# An antibody Fv against a Methylococcales carrier domain

Target, a carrier domain-containing protein from Methylococcales: MDMNKFAKDLLQQALHLDTDITSFNSATPLLGNLAELDSIGVVNVITLIEEQLDCTIEDDEINAEVFETFGSLVNFIQSKQSGYS

Starting Fv: VH: EVHLLESGGNLVQPGGSLRLSCAASGFTVSEFAMSWVRQAPGKGLEWVSGVKVRDGKTDYADAVKGRFTITRDNSKNTLYLQMNSLRAEDTAIYYCAKLLVIFGSFLLDSWGQGTLVTVSS VL: DIQMTQSPSSLSASVGDRVTITCQASQDIDEYLAWYQQKPGKAPELRIYDADDLWTGVPSRFSGSGSGTDFTFTISSLQPEDIATYYCQQANGLRGTFGPGTKVDIK

In silico complex, binder last:
């Protein structure tokens, strides 16, 4: 599974995006540059990560750095994948 | 070595109850999603019930909802399926399975050998 | 709920033949498709996940393809030990829907 594809699909689903975001790369800014990623959007993204990875994300793991760029979001998702080994 | 052993399958009358057990070794049942899958004689596989790691949330196939209850006993490293109000169509081999979750894929990566439940008048 | 269908329901082939099984989902399931092999009298075993990824220890003669609603499972050169029933499954989430199965026999 391509982790970048997973993360793009997750964003598109959680934020109900109509547009194609396949061009996103690790440097693409998110928070502050994607209008759908507001306080509700952040909750929806976190909730969908928990559902798709079958994990729990604690409040102290959630900060602006996670949502700074597409790359930082991908890194966060990878850090939560328990089946990696 | 991951191992799953089902037990508790028996002959029971319609309306009866059974509790199936799935003893696990080689992993901790609370750390993985788990499912029950059944197979009626000569038929295909049917997902019955499962439990997630996240909040221990459970789900059930429509055919068994309200009659079956999945639980875990972490002290015994065992998964259970309580089956009430049994019907003839519940006759099947019941498999316990461990899931591995990889980026949204919930994969039944280890299965027990199954236990036979027969519901007959 | 997502429904899964498979074709054919059964087939017979000779050792060394290429075998192809198809699976269809009632709605777009992206690449969240798994294939299981169940040998006679045994529990099923995972063979393919995410439509085209081989599970650990699976021989390279097994392959999968597809996305969306249409998926294919292929055995490039059928071996005697491949006698089994093969099931596809929608695997996105705890509730996993299986196809009806395809029985593969040797002539």
């Amino acid at each position: 599974m391509d982790m970048n594809k997973f993360a793009k699909d997750l964003l598109q689903q959680a934020l109900h995006l109509d547009t194609d975001i396949t061009s996103f790369n690790s440097a693409t800014p998110l928070l502050g540059n994607l209008a759908e990623l507001d306080s509700i959007g952040v909750v929806n993204v976190i909730t969908l990560i928990e559902e798709q990875l079958d994990c729990t994300i604690e409040d102290d793991e959630i900060n602006a750095e996670v949502f700074e760029t597409f790359g930082s979001l991908v890194n966060f998702i990878q850090s939560k994948q328990s089946g990696y080994s | 070595e991951v191992h799953l052993l089902e037990s508790g399958g028996n002959l029971v009358q319609p309306g009866g109850s059974l509790r199936l057990s799935c003893a696990a070794s080689g992993f901790t049942v609370s750390e993985f999603a788990m499912s029950w899958v059944r197979q009626a004689p000569g038929k295909g596989l049917e997902w019955v019930s499962g439990v997630k790691v996240r909040d221990g949330k459970t789900d059930y196939a429509d055919a068994v909802k309200g009659r079956f209850t999945i639980t875990r006993d972490n002290s015994k490293n065992t998964l259970y399926l309580q089956m009430n109000s049994l019907r003839a169509e519940d006759t099947a081999i019941y498999y316990c399975a461990k899931l591995l979750v990889i980026f949204g894929s919930f994969l039944l990566d280890s299965w027990g050998q199954g236990t036979l439940v027969t519901v007959s008048s | 709920d997502i429904q899964m269908t498979q074709s054919p329901s059964s087939l017979s082939a000779s050792v060394g033949d290429r075998v192809t099984i198809t699976c269809q989902a009632s709605q777009d399931i992206d690449e969240y498709l798994a294939w299981y092999q169940q040998k006679p009298g045994k529990a099923p075993e995972l063979r393919i996940y995410d439509a085209d990824d081989l599970w650990t220890g699976v021989p390279s003669r097994f392959s999968g393809s597809g996305s969306g609603t249409d998926f294919t499972f292929t055995i490039s050169s059928l071996q005697p030990e491949d006698i089994a029933t093969y099931y596809c499954q929608q695997a996105n989430g705890l509730r996993g829907t299986f196809g009806p199965g395809t029985k593969v026999d040797i002539k």

HC and LC mark the binder's heavy and light chains, each numbered sequentially; unprefixed residues outside mutation names belong to the target. Nothing here has been made or tested: structures and binding effects are all computed.

The site joins the target's N-terminal region (M1 to D9), a helix end and loop (E50 to T56), and helical Q81. CDR-H2 meets the acidic E50 and D54, CDR-H3 reaches from D54 across to M3, F6 and Q81, and the light chain touches M1, K5 and Q52. Each trial modifies the baseline, the best design so far.

## The acidic loop and its neighbours

Trial 1. When HC A33V/R54I is introduced, predicted binding declines. HC R54 forms a salt bridge with E50 that isoleucine cannot make, and valine adds bulk where HC A33 grazes D54. Either could matter, but the variant has no reliable pose to inspect.

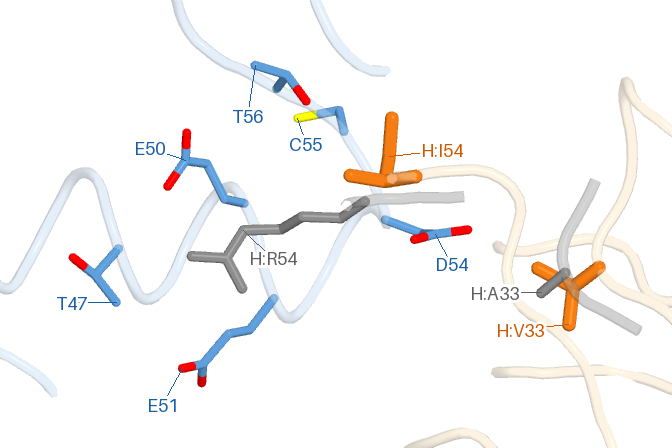
HC R54I and A33V near target E50 and D54, with old side chains gray, new ones orange and target residues blue. The close-ups each come from a single predicted structure, whose polar contacts are dashed; the text follows the consensus of the predictions, so the two can differ.

Trial 2. Should HC V101H/F103W be made, recognition is predicted to deteriorate. In CDR-H3, HC V101 rests on L53 and D54, and HC F103 on M1, M3, F6 and Q81. The larger replacements may fit poorly, though their placement is uncertain.

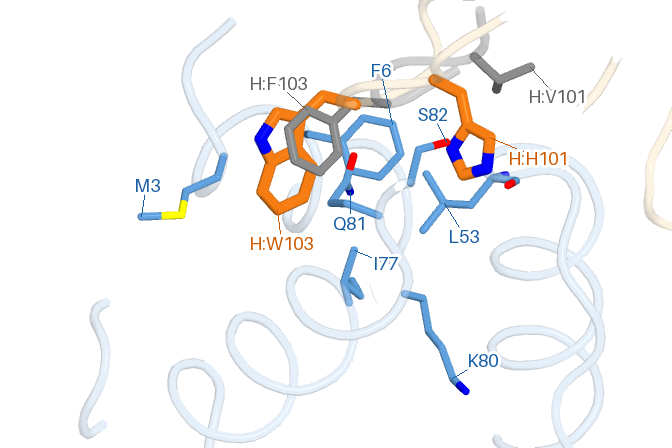
HC F103W and V101H with target M3, F6, L53 and Q81.

Trial 3. Assessed HC V101Y/G104D; in prediction, the binder falls far below the baseline. HC G104 normally shares a backbone hydrogen bond with Q52. No dependable pose emerges, but aspartate would bring charge toward an acidic surface, and tyrosine could crowd L53.

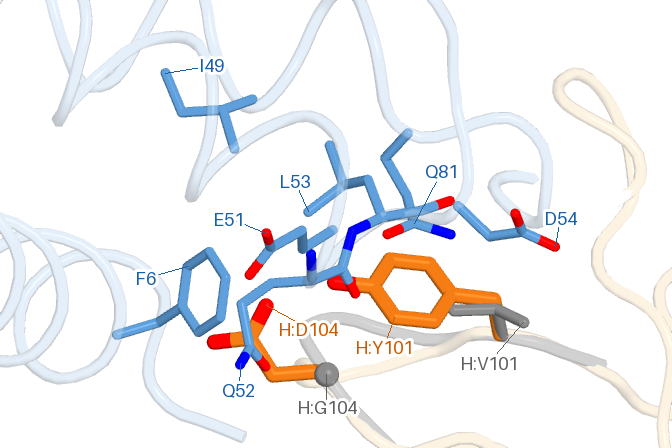
HC V101Y and G104D, laid onto the earlier pose, near target Q52, L53 and D54.

Trial 4. With LC Y32G/D50S, modelled binding weakens. LC Y32 in CDR-L1 lies against M1, which LC D50 in CDR-L2 only brushes. Removing the ring plausibly costs nonpolar contact, although the resulting pose is unresolved.

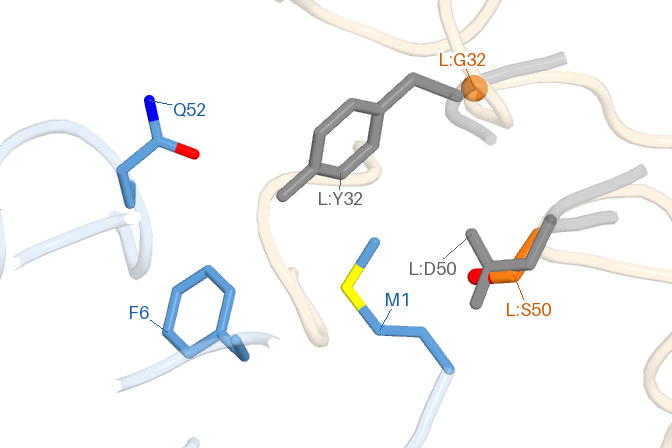
LC Y32G and D50S near target M1, F6 and Q52.

Trial 5. Should HC V53K/R54K be made, predicted recognition continues about unaltered. HC K53 keeps the backbone hydrogen bond to D54 and adds contact with Y84. HC K54 gives up arginine's contacts, including the E50 salt bridge, and merely skims T56. Gain and loss may cancel; the baseline stays.

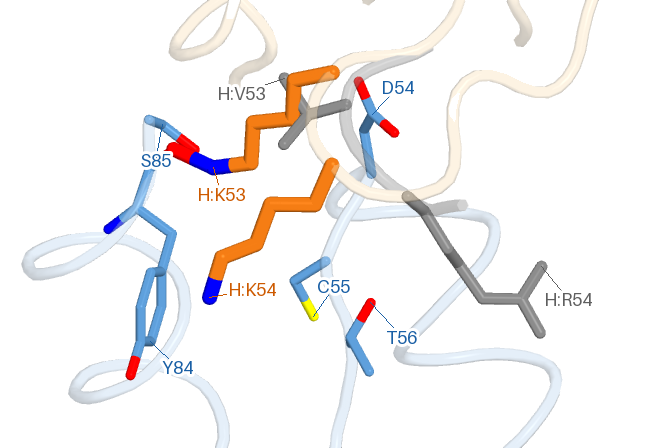
HC R54K and V53K near target D54, T56 and Y84, with the old binder laid onto the new pose.

## The N-terminal patch and the loops around it

Trial 6. Assessed HC F103Y with LC N92G; the binder is predicted to underperform the baseline. Tyrosine still covers M1, M3 and F6 but loses Q81, while glycine drops the CDR-L3 hydrogen bond to Q52. The LC D30 salt bridge to K5 also disappears. These polar losses may outweigh a new contact between HC R54 and E51.

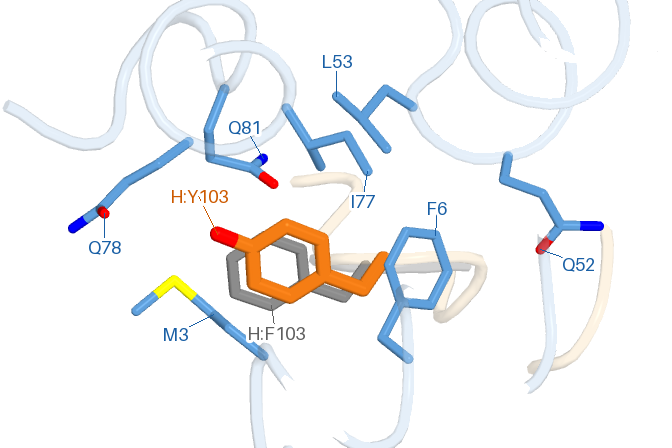
HC F103Y among target M3, F6 and Q81.

Trial 7. When HC A33R/F103V is introduced, computed binding declines sharply, and no credible pose remains. Valine may be too short to span M3 and F6. Arginine could complement D54 in charge, yet may not fit in an alanine's space.

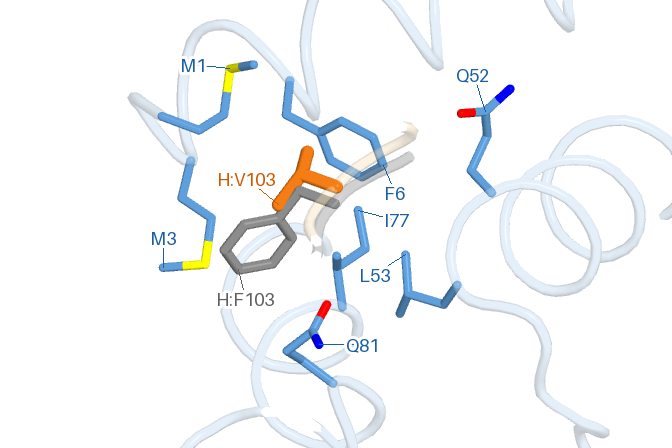
HC F103V, laid onto the earlier pose, near target M1, M3 and F6.

Trial 8. Should HC R54K and LC D50M be made, recognition is predicted to improve. Lysine this time retains the E50 salt bridge and the backbone bond to D54. Methionine settles against M1, probably a better nonpolar partner than aspartate. HC F103 gains D2 and Y84, and HC L100 gains G83, while HC V101 loses its backbone bond to Q81. LC D30 leaves both K5 and the like-charged D9. The pair carries forward as the new baseline.

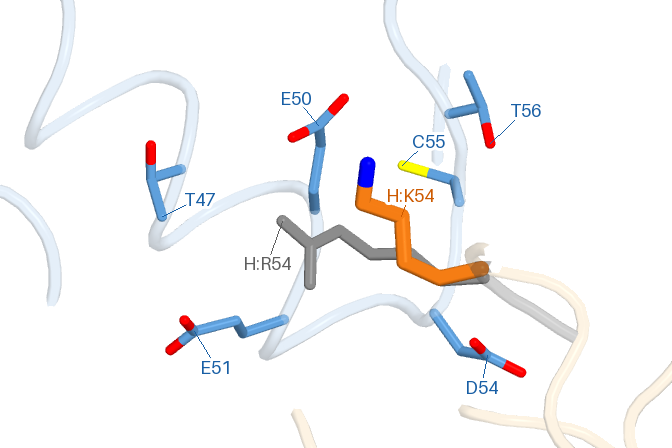
HC R54K beside target E50, D54 and C55.

Trial 9. Assessed HC V101L with LC M50L; modelled binding falls far short of the baseline. The replaced residues sit against L53/D54 and M1, respectively. Both changes preserve hydrophobicity, which suggests a problem of shape, but the pose is too uncertain to locate it.

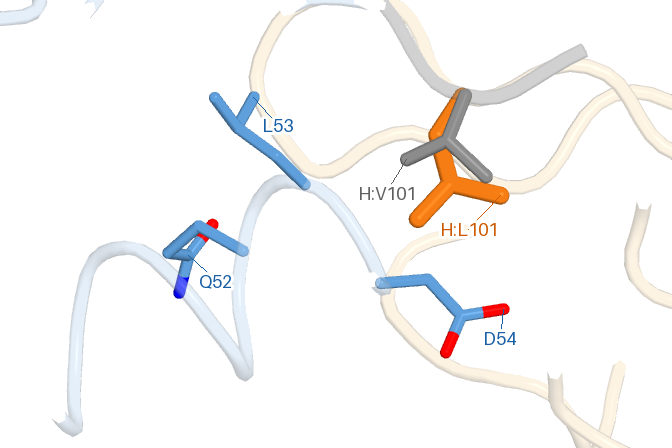
HC V101L near target Q52, L53 and D54.

## Around D54 and Q52

Trial 10. When HC F32N/F106H enters the baseline, predicted binding declines. Asparagine loses a faint CDR-H1 contact with S82, and histidine only grazes D54, where phenylalanine lay against it. The HC K54 salt bridge to E50 also goes, suggesting a looser hold on this acidic stretch.

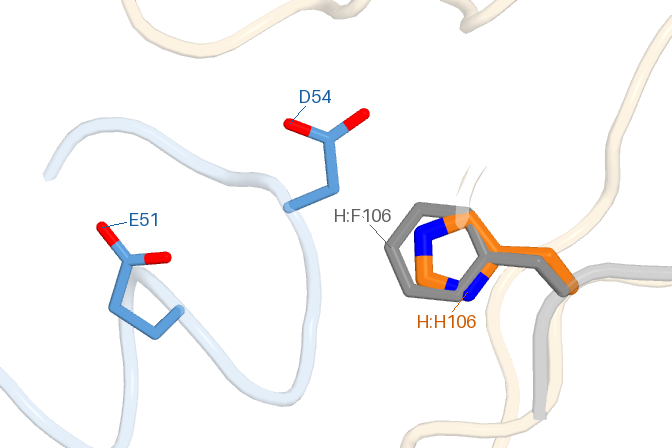
HC F106H near target E51 and D54.

Trial 11. Should HC G104L and LC D53N be made, recognition is expected to deteriorate badly. LC D53 now hardly reaches M1, whereas HC G104 bonds to the Q52 backbone. Leucine may obstruct that close approach or distort the loop, though no trustworthy pose confirms this.

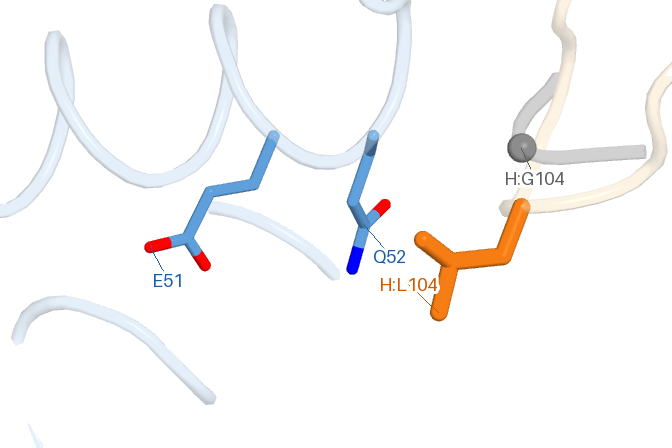
HC G104L beside target E51 and Q52.

Trial 12. Assessed HC K52S with LC M50D; the binder underperforms the baseline in prediction. Serine nearly loses the D54 contact that lysine made. The restored aspartate hydrogen-bonds to the M1 backbone instead of packing there. The Q81 bond of HC V101 and the LC D30 charge contacts return, while G83 and D2 contacts go. Reduced packing may explain the decline.

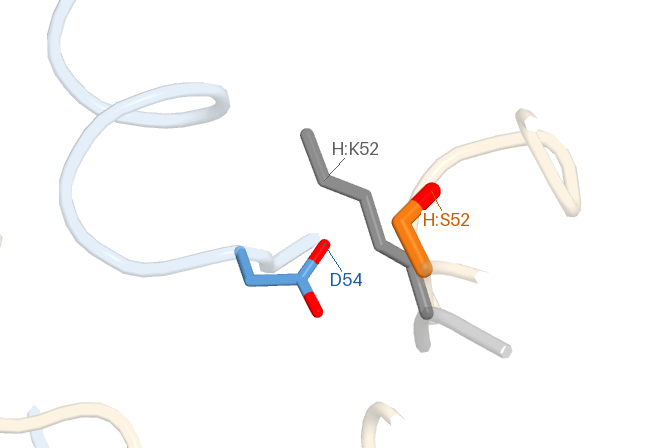
HC K52S beside target D54.

## CDR-H3 and its flanking contacts

Trial 13. When HC F103M and LC M50L are introduced, predicted binding improves. Flexible methionine keeps D2, M3, F6 and the backbone bond to Q81, while giving up packing on M1, Q81 and Y84. Leucine has no steady target contact. LC E31 gains a hydrogen bond to the M1 backbone, LC D30 returns to K5 and D9, and HC L100 leaves G83. The N-terminus may be better seated, but neither mutation can take sole credit. This becomes the baseline.

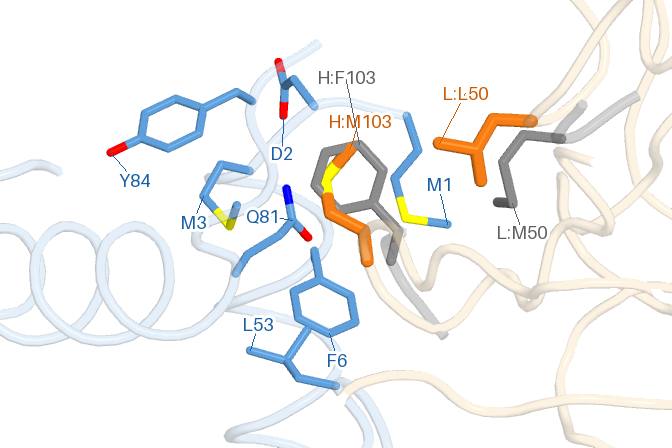
HC F103M and LC M50L with target M1, D2, M3, F6 and Q81.

Trial 14. Should HC A33S/I102V be made, computed recognition deteriorates greatly. Position 102 remains marginal to Q81. Serine adds a hydrogen bond to D54, and HC V101 gains contact there, but HC K52's packing and HC V53's backbone bond to D54 vanish. The new bond seems to come at the expense of a better arrangement.

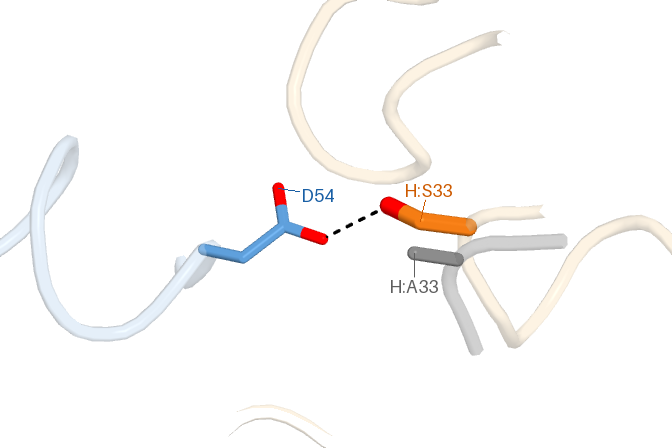
HC A33S beside target D54.

Trial 15. Assessed HC K52R/V101L; the binder is predicted to underperform the baseline by a wide margin. Arginine adds salt bridges to E51 and D54 and a bond to the E51 backbone. Leucine reaches D54 as well as L53, while HC F106 loses D54. These mostly added contacts do not explain the drop, although V101L also appeared in trial 9.

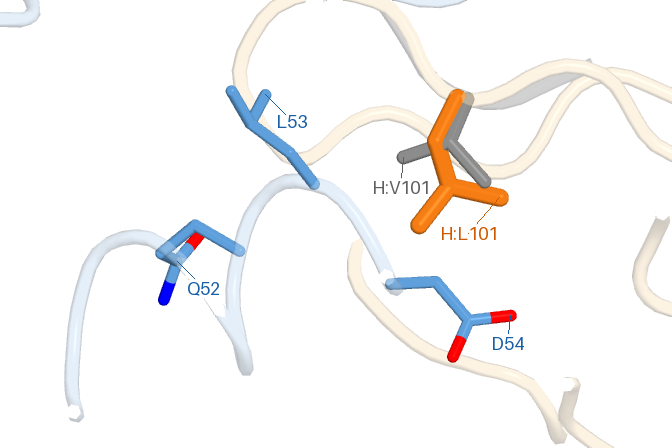
HC V101L near target Q52, L53 and D54.

Trial 16. When HC M103Y/F106Y is introduced, modelled binding declines steeply. HC Y103 keeps M3, F6 and the Q81 bond, trading D2 for packing on M1 and Q81; HC Y106 still rests on D54. The contacts offer little explanation, though burying hydroxyls without partners could be costly.

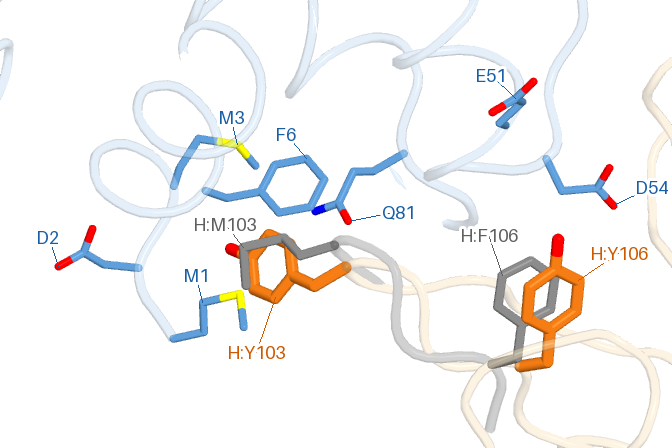
HC M103Y and F106Y with target M1, M3, F6, D54 and Q81.

## What the target wants

The best design is that of trial 13, carrying HC R54K/F103M and LC D50L. It is predicted to bind far better than the start, with moderate confidence in its interface.

Final Fv: VH: EVHLLESGGNLVQPGGSLRLSCAASGFTVSEFAMSWVRQAPGKGLEWVSGVKVKDGKTDYADAVKGRFTITRDNSKNTLYLQMNSLRAEDTAIYYCAKLLVIMGSFLLDSWGQGTLVTVSS VL: DIQMTQSPSSLSASVGDRVTITCQASQDIDEYLAWYQQKPGKAPELRIYLADDLWTGVPSRFSGSGSGTDFTFTISSLQPEDIATYYCQQANGLRGTFGPGTKVDIK

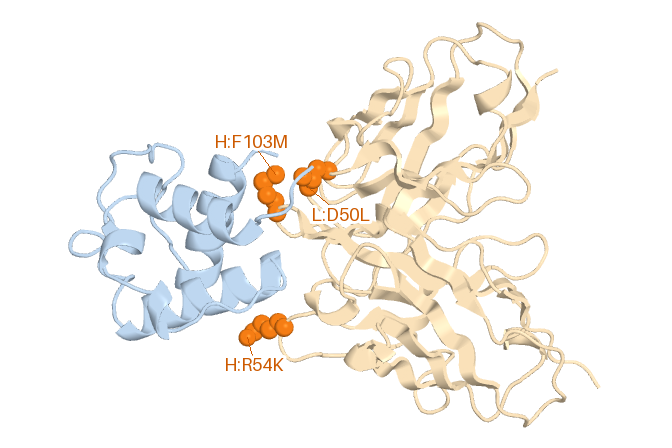
The final complex, target pale blue and binder pale orange, with side chains changed from the start as orange spheres.

The predictions favor surrounding D54 with HC K52, HC F106 and the backbones of HC 53 and 54, with lysine at HC 54 reaching E50. They favor compact HC V101 against L53, glycine at HC 104 against the Q52 backbone, and a long nonpolar side chain at HC 103 over M3 and F6. In the best design, LC E31 and Y32 hold M1, LC D30 pairs with K5, and LC N92 bonds to Q52. Both improvements place a hydrophobic residue at LC 50, though direct contact there appears optional.

Every mutation was tested in a pair, so individual preferences remain inferences. Still, the predictions argue against enlarging HC A33, V101 or G104, and against tyrosine, tryptophan or valine at HC 103. Extra hydrogen bonds or salt bridges to the acidic loop bring no predicted benefit in the variants where they displace its existing contacts.